The target is a helix-turn-helix DNA binding domain protein: MGTYMGGAMSVAELDDFARSGRATEVADWVIALNLKPHTHVLYMRMCRIARIEDREGIRLTLTREEADNLSRGDGSEALNELLGVGAITKVAAYRSGKVRFQIEIYPPEVRSLMGEYRQAAGMPVVSYT

Our starting antibody Fv, numbered sequentially along each chain: VH: EVQLQQSGVELVRAGSSVKMSCKASGYTFTNYIMNWVKQRPGQGLEWIGYNNIGSDDITYNEKFKGKTTLTVDKSSNTAYMQLRSLTSEDSAVYFCARTLSPYYSGAMGYWGQGTTLTVSS VL: DIQMTQIPSSLSASLGDRVSISCRASQDILILFNWYQQKPDGTIKLLIYFASKLQSGVPSRFSGSGSGTDYSLTISNLEQEDIATYFCQQHFFDPYTFGGGTKLEIK

The two are predicted to dock like this:
């Protein structure tokens, strides 16, 4: 999380703070879906957390309790909807109860097509465990 | 068409090792994850582990660490499983299974026909 | 480890019947759950993934439902080719685990 709370900021630091604090990108194809309201709430908040906390801006780790709190509803139901449509994928699950997710920018069908194009071009295809 | 052709029946002595094969065709071998599954009569299905072939990332069920070695030959599109220090408990049918997609290692979309291993004393 | 409790262990039904098989996980597995069919010749294929999604080439008389810890497979209008053993499986948490199986016979 950027810190605005201390010290004098350079122009570059101020610009970074303003950019990081102003907007969170969300995938239009997910917004266009008719998901339950608390699922949309959870999705937007997951995107924000990933943007702020992940070096690549696409991953985050949550507990079920955190998912409940963030969704303002049934977090497990919301996660199941997002997993089912392919808006997020499970990267890892831990014995502590935490689950690491990745935000998916493209729908599953588009991701498959992109994989085919990368294979045809001899480029690596990304996979998760 | 995705196909996984496994090696034939193995009859081996206790204490020895065996290496069985799973030859893949109909897809780009290095883009998917290959699982291995054991089936003993009366015990159902047990997950042994997987090889994420493109990244050479191998994960074993803790129960099978030390017993098994998973390898691949990318040039021949073939996955291998070696079992060592064989006992009668290793007598089973062994399946290879490719993931449905590259995104989930445990979603086994396509299965080989199985290799029957019989361990004799 | 996540235990997958599958019931019944065996099932006998008539052609045309509707049957259901239950599977319970020892903890919430977030629909990372599959159903597999093993034919009498030993061959295995995927039927249902993500609890309810039908694999390509699987007849629509197969359906899956459930979330959290409780899942089911339903076969409507039972046909002779449905004689098989059915297994549930979770892939939420390592090690991936299977149910004990349900042997389906046609009487």
């Amino acid at each position: 999380m950027g810190t605005y709370m201390g010290g004098a900021m350079s122009v570059a630091e101020l610009d970074d703070f303003a950019r990081s604090g102003r907007a969170t990108e969300v995938a239009d194809w997910v917004i266009a879906l008719n998901l339950k309201p608390h699922t949309h709430v959870l999705y937007m908040r997951m995107c924000r957390i990933a943007r702020i906390e992940d070096r690549e801006g696409i991953r985050l780790t949550l507990t079920r309790e955190e998912a409940d709190n963030l969704s303002r509803g049934d977090g497990s139901e919301a996660l199941n909807e997002l997993l089912g449509v392919g808006a997020i994928t499970k990267v890892a699950a831990y014995r502590s109860g935490k689950v690491r997710f990745q935000i998916e920018i493209y729908p599953p069908e588009v991701r498959s097509l992109m994989g085919e194009y990368r294979q045809a071009a001899g480029m690596p295809v990304v996979s998760y465990t | 068409e995705v196909q996984l052709q496994q090696s034939g029946v193995e009859l081996v002595r206790a204490g020895s090792s065996v290496k069985m094969s799973c030859k893949a065709s109909g897809y780009t071998f290095t883009n998917y994850i290959m699982n291995w599954v054991k089936q003993r009569p009366g015990q159902g299905l047990e997950w042994i582990g997987y090889n994420n072939i493109g990244s050479d990332d191998i994960t074993y069920n803790e129960k099978f660490k030390g017993k098994t070695t998973l390898t691949v030959d990318k040039s021949s599109n073939t996955a291998y499983m070696q079992l060592r220090s064989l006992t009668s408990e290793d007598s089973a049918v062994y399946f290879c299974a490719r993931t449905l997609s590259p995104y989930y290692s445990g979603a086994m979309g396509y299965w080989g026909q199985g290799t029957t291993l019989t361990v004799s004393s | 480890d996540i235990q997958m409790t599958q019931i019944p262990s065996s099932l006998s039904a008539s052609l045309g019947d509707r049957v259901s098989i239950s599977c319970r996980a020892s903890q919430d597995i977030l629909i990372l759950f599959n159903w597999y069919q093993q034919k009498p010749d030993g061959t295995i294929k995927l039927l249902i993934y993500f609890a309810s999604k039908l694999q390509s080439g699987v007849p629509s008389r197969f359906s899956g439902s459930g979330s959290g810890t409780d899942y089911s497979l339903t076969i409507s209008n039972l046909e002779q080719e449905d004689i098989a053993t059915y297994f549930c499986q979770q892939h939420f948490f390592d090690p991936y685990t299977f149910g004990g199986g349900t042997k389906l016979e046609i009487k």

All the structures and binding outcomes here come from prediction, and none from measurement.

## Design 1: Three loops

We begin with heavy p.Asn31Arg + heavy p.Asn52Asp + light p.Phe93Met, which ranks far lower than the starting Fv, our first parent. In that parent, light Phe93 rests against target Ala93, Tyr94 and Arg95, while the two heavy asparagines make little or no contact. The variant cannot be placed reliably on the target, so we cannot single out a culprit.

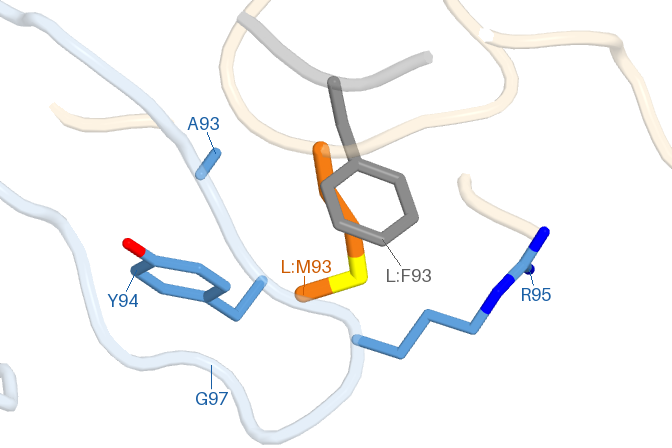
Light p.Phe93Met beside target Ala93, Tyr94 and Arg95, with the old side chain gray, the new one orange and target residues blue. The close-ups each come from a single predicted structure, whose polar contacts are dashed; a bond that most other predictions lack is treated as absent in the text.

## Design 2: Heavy position 31

With heavy p.Asn31Ser, computed binding is essentially unchanged. Serine grazes target Gln119 and Val125 just as asparagine does, suggesting that either small polar group suits this edge. Heavy Thr30 gains a hydrogen bond to target Gln119 without evident benefit, and we keep the parent.

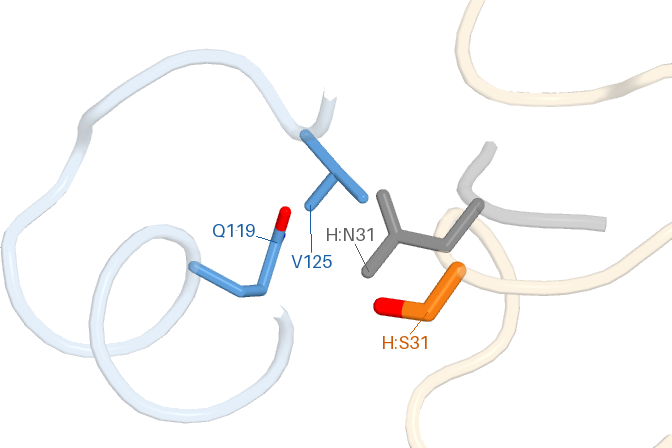
Heavy p.Asn31Ser near target Gln119 and Val125.

## Design 3: CDR-H3 and CDR-L1

Heavy p.Tyr104Arg + light p.Asp28Thr + light p.Leu30Phe sends computed binding sharply down. The parent's heavy Tyr104 lies against target Thr89 and Lys90. Light Asp28 forms a salt bridge with target Arg64, and light Leu30 nestles among target Arg64, Ser76, Leu79, Asn80 and Leu83. Losing the negative charge or crowding that helical surface could hurt, but we have no dependable new structure to check.

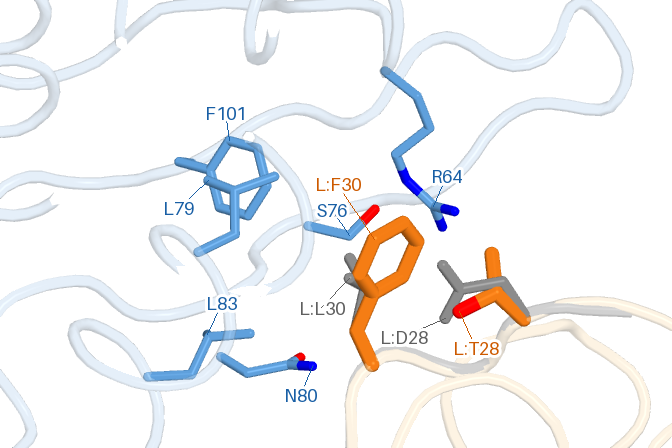
Light p.Asp28Thr + light p.Leu30Phe, overlaid on the parent's pose, near target Arg64, Ser76 and Leu83.

## Design 4: Light position 91

Light p.His91Gln ranks higher and becomes the parent. Both residues hydrogen-bond to target Lys90 through their backbone, so the local contact does not explain the gain. Elsewhere, heavy Pro102 now meets target Ser112, and heavy Tyr103 reaches target Gly115 and Val125, while heavy Tyr104 loses its hydrogen bond to the target Lys90 backbone. The benefit may come indirectly, from CDR-H3 settling differently.

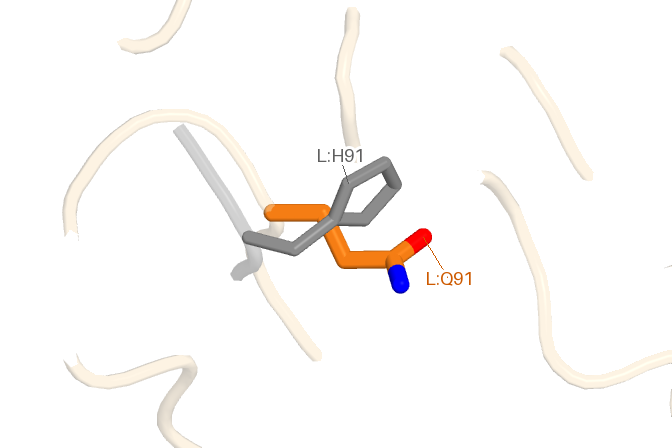
Light p.His91Gln, with no target residue close enough to draw.

## Design 5: Heavy position 54

Next, heavy p.Gly54Ser ranks about level with the parent, which stays. Neither glycine nor serine holds a lasting contact with the target, so the added hydroxyl apparently has no partner there. Light Leu30 picks up packing against target Leu79, to no clear effect.

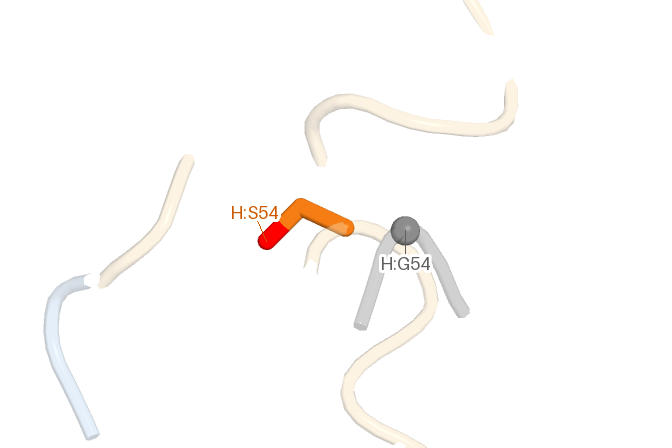
Heavy p.Gly54Ser, with no target residue within drawing range.

## Design 6: Smaller side chains

For heavy p.Asn31Ser + heavy p.Asp57Thr + light p.Leu32Gly, computed binding goes far down. In this parent, heavy Asn31 hydrogen-bonds to target Glu116, heavy Asp57 brushes target Thr129, and light Leu32 sits against target Leu83 and Lys90. Glycine would strip away that nonpolar packing. It is a plausible cause, though the substitutions come together and the new pose is uncertain.

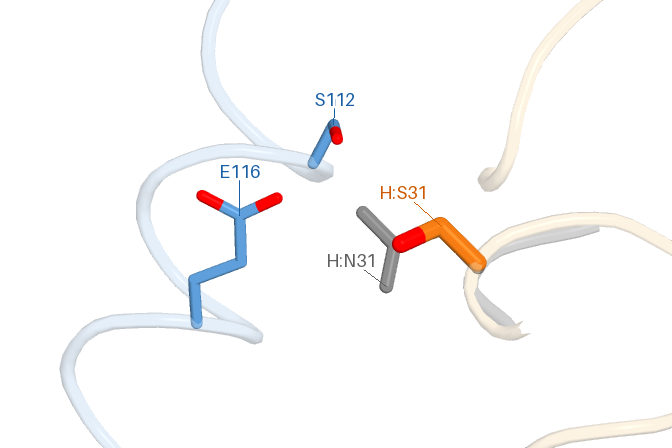
Heavy p.Asn31Ser, overlaid on the parent's pose, beside target Ser112 and Glu116.

## Design 7: Both CDR3 loops

Heavy p.Tyr103Asn + light p.Gln91His + light p.Phe93Met ranks higher, and all three carry forward, including the return to histidine. Heavy Asn103 keeps tyrosine's contact with target Tyr128 but gives up Gly115 and Val125. Light Met93 holds target Ala93 and releases Tyr94, while light His91 retains the backbone bond to target Lys90.

The gains appear elsewhere: heavy Thr28 meets target Gln119, heavy Asn52 hydrogen-bonds to target Ser127, and light Asp1 forms a salt bridge with target Arg95. Perhaps removing bulky rings lets the Fv seat differently, but no single substitution can take the credit.

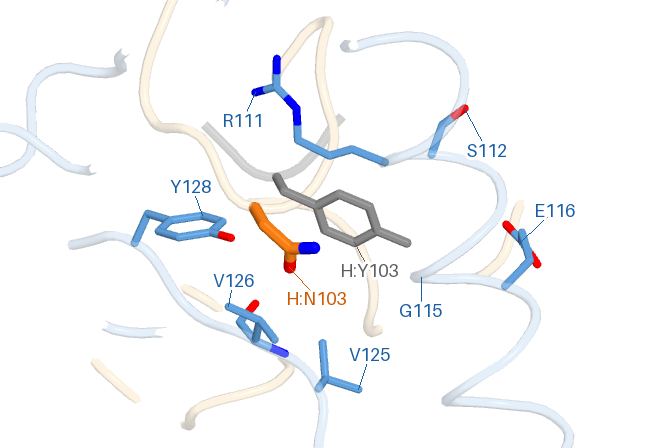
Heavy p.Tyr103Asn among target residues including Gly115, Val125 and Tyr128.

## Design 8: Light position 32

Computed binding goes steeply down with light p.Leu32Phe. Phenylalanine touches the same target residues as leucine, Leu83 and Lys90, and light Phe92 even gains packing against that lysine. The contacts alone do not explain the drop; my inference is that this space fits leucine's size and shape closely.

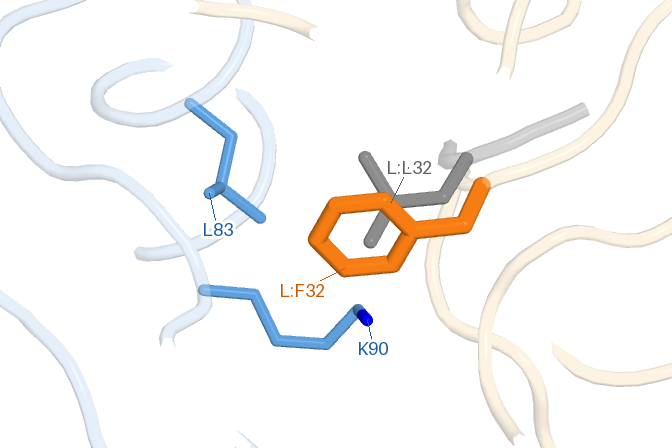
Light p.Leu32Phe against target Leu83 and Lys90.

## Design 9: Aliphatic replacements

Heavy p.Thr30Val + heavy p.Tyr50Leu + light p.Leu30Val ranks much lower. Valine lacks the hydroxyl that lets heavy Thr30 hydrogen-bond to target Gln119, whereas heavy Tyr50 only skims target Thr129. Shortening light Leu30 could loosen its fit against target Arg64, Ser76, Asn80, Leu83 and Phe101. Without a trustworthy pose, these remain possibilities.

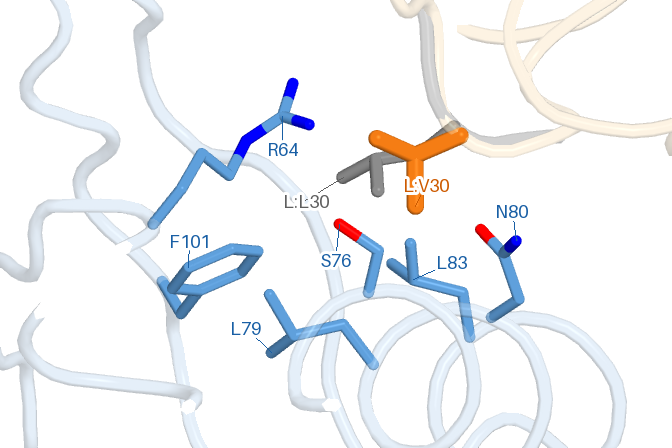
Light p.Leu30Val, overlaid on the parent's pose, near target Asn80, Leu83 and Phe101.

## Design 10: Larger residues in CDR-L1

Now take light p.Asp28Glu + light p.Leu30Trp: computed binding goes down heavily. Light Asp28 pairs with target Arg64 and hydrogen-bonds to target Ser76. Glutamate keeps the charge but carries it farther out, and tryptophan may overfill the space around light Leu30. The variant's placement is unresolved, and either substitution could be responsible.

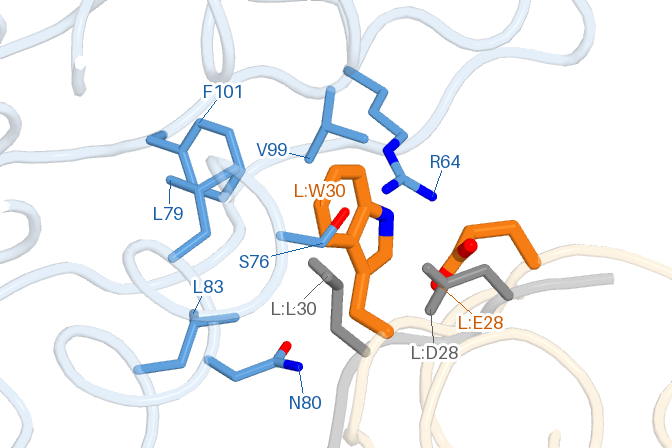
Light p.Asp28Glu + light p.Leu30Trp beside target Arg64, Ser76, Leu83 and Phe101.

## Design 11: Arginine and proline

The pair heavy p.Ser105Arg + light p.Leu32Pro ranks far lower than the parent. Heavy Ser105 makes only glancing contact with target Tyr128, and arginine adds bulk and charge there. Proline may disturb light Leu32's packing against target Leu83 and Lys90 while constraining the loop. No convincing complex emerges to separate these explanations.

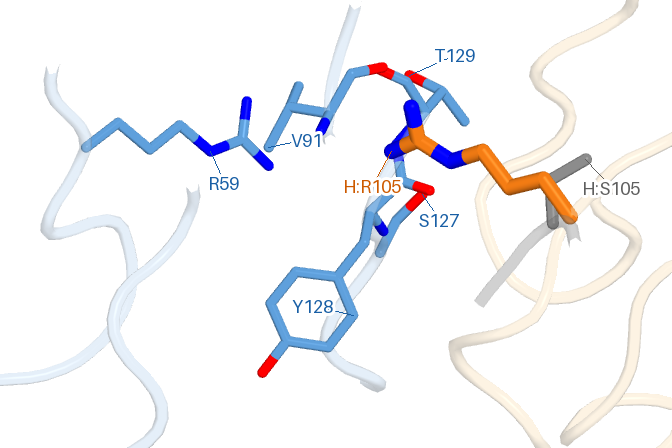
Heavy p.Ser105Arg, overlaid on the parent's pose, near target Arg59, Val91 and Tyr128.

## Design 12: Neutral polar residues in CDR-L1

With light p.Asp28Thr + light p.Leu30Gln, computed binding again goes far down. Threonine cannot reproduce the salt bridge to target Arg64, and glutamine brings a polar amide where leucine meets target Leu83 and Phe101. Both look like chemical mismatches, although the new contacts cannot be modelled with confidence.

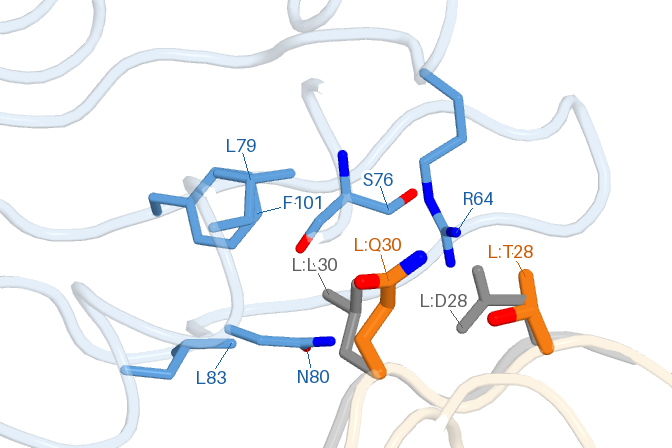
Light p.Asp28Thr + light p.Leu30Gln, overlaid on the parent's pose, by target Arg64, Leu83 and Phe101.

## Design 13: Light position 31

Light p.Ile31Leu, a swap between isomers, ranks much lower. The parent's isoleucine leans on target Asn80 and hydrogen-bonds to it through the backbone; the leucine variant finds no reliable pose. Since size and hydrophobicity hardly change, isoleucine's branching near the backbone may be what holds this loop in shape.

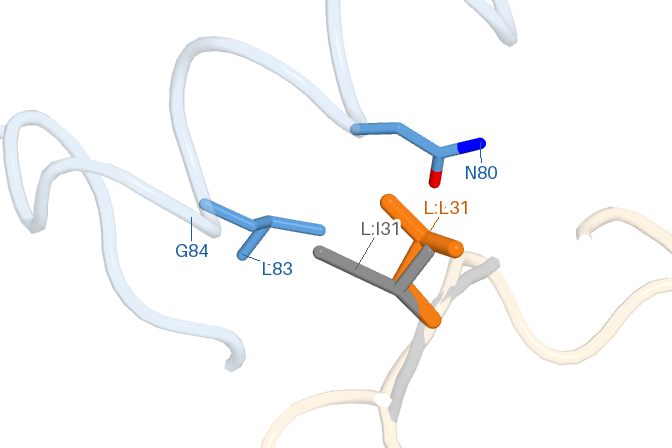
Light p.Ile31Leu, overlaid on the parent's pose, beside target Asn80, Leu83 and Gly84.

## Design 14: Heavy 102 and light 92

Heavy p.Pro102Asn + light p.Phe92Arg takes computed binding a long way down. Heavy residue 102 moves from target Ser112 to Ser127. Light Arg92 still touches target Val99 and adds a hydrogen bond to the target Gly97 backbone, but loses phenylalanine's packing against target Ala93 and its backbone bond to Lys90. The Fv shifts, breaking heavy-chain contacts with target Gln119 and heavy Asn52's bond to target Ser127. One or both original rings may help position the antibody.

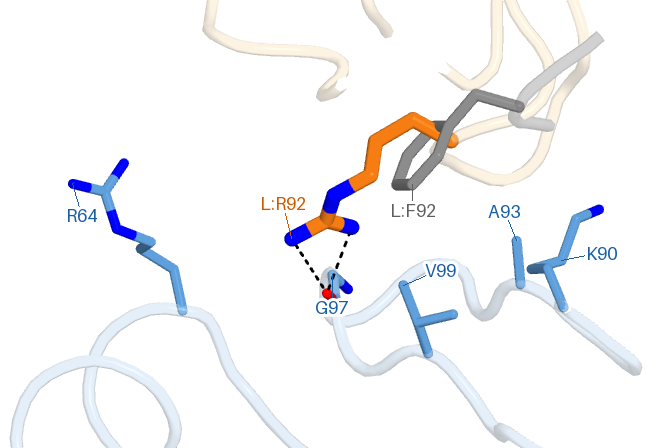
Light p.Phe92Arg among target Lys90, Ala93, Gly97 and Val99.

## Design 15: Charges in CDR-H3

With heavy p.Ser101Glu + heavy p.Asn103Arg, computed binding goes up, and we keep both. Heavy Glu101 just reaches target Pro108, where serine has no stable contact. Heavy Arg103 preserves the packing against target Tyr128, yet approaches the like charge of target Arg118, and heavy Asn52 loses its bond to target Ser127. These contacts do not account for the gain. The new opposite charges might stabilize the loop, but that is conjecture.

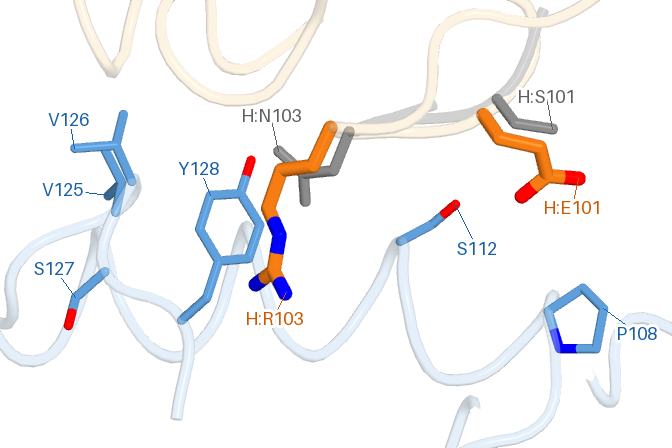
Heavy p.Ser101Glu + heavy p.Asn103Arg near target Pro108, Ser112 and Tyr128.

## What the predictions favor

Design 15 is the best overall and ranks far higher than the start: VH: EVQLQQSGVELVRAGSSVKMSCKASGYTFTNYIMNWVKQRPGQGLEWIGYNNIGSDDITYNEKFKGKTTLTVDKSSNTAYMQLRSLTSEDSAVYFCARTLEPRYSGAMGYWGQGTTLTVSS VL: DIQMTQIPSSLSASLGDRVSISCRASQDILILFNWYQQKPDGTIKLLIYFASKLQSGVPSRFSGSGSGTDYSLTISNLEQEDIATYFCQQHFMDPYTFGGGTKLEIK

Its net substitutions are heavy p.Ser101Glu + heavy p.Tyr103Arg + light p.Phe93Met.

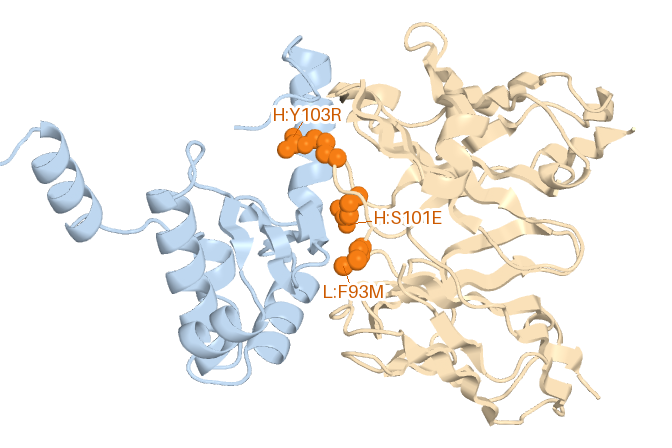
The final complex, with the target pale blue, the binder pale orange and side chains that differ from the start as orange spheres.

The predictions favor a closely fitted CDR-L1: a short acid at light 28 for target Arg64, then leucine, isoleucine and leucine at light 30 to 32, against the surface around target Asn80, Leu83 and Lys90. Only light 31 and 32 are tested alone; the case for 28 and 30 rests on combinations.

In CDR-L3, they favor keeping the backbone bonds from light 91 and 92 to target Lys90, with nonpolar Phe92 and Met93 against target Ala93. Light Lys53, never varied, bonds to the target Gly84 backbone. The heavy chain contributes polar Thr30 at target Gln119, Pro102 at target Ser112 and aromatic Tyr104 at target Thr89.

There appears to be more freedom at heavy 101 and 103, where glutamate with arginine ranks highest. For predicted binding, avoid resizing or rebranching the aliphatic residues of CDR-L1, removing its acid, or replacing heavy Pro102 and light Phe92 together with polar side chains.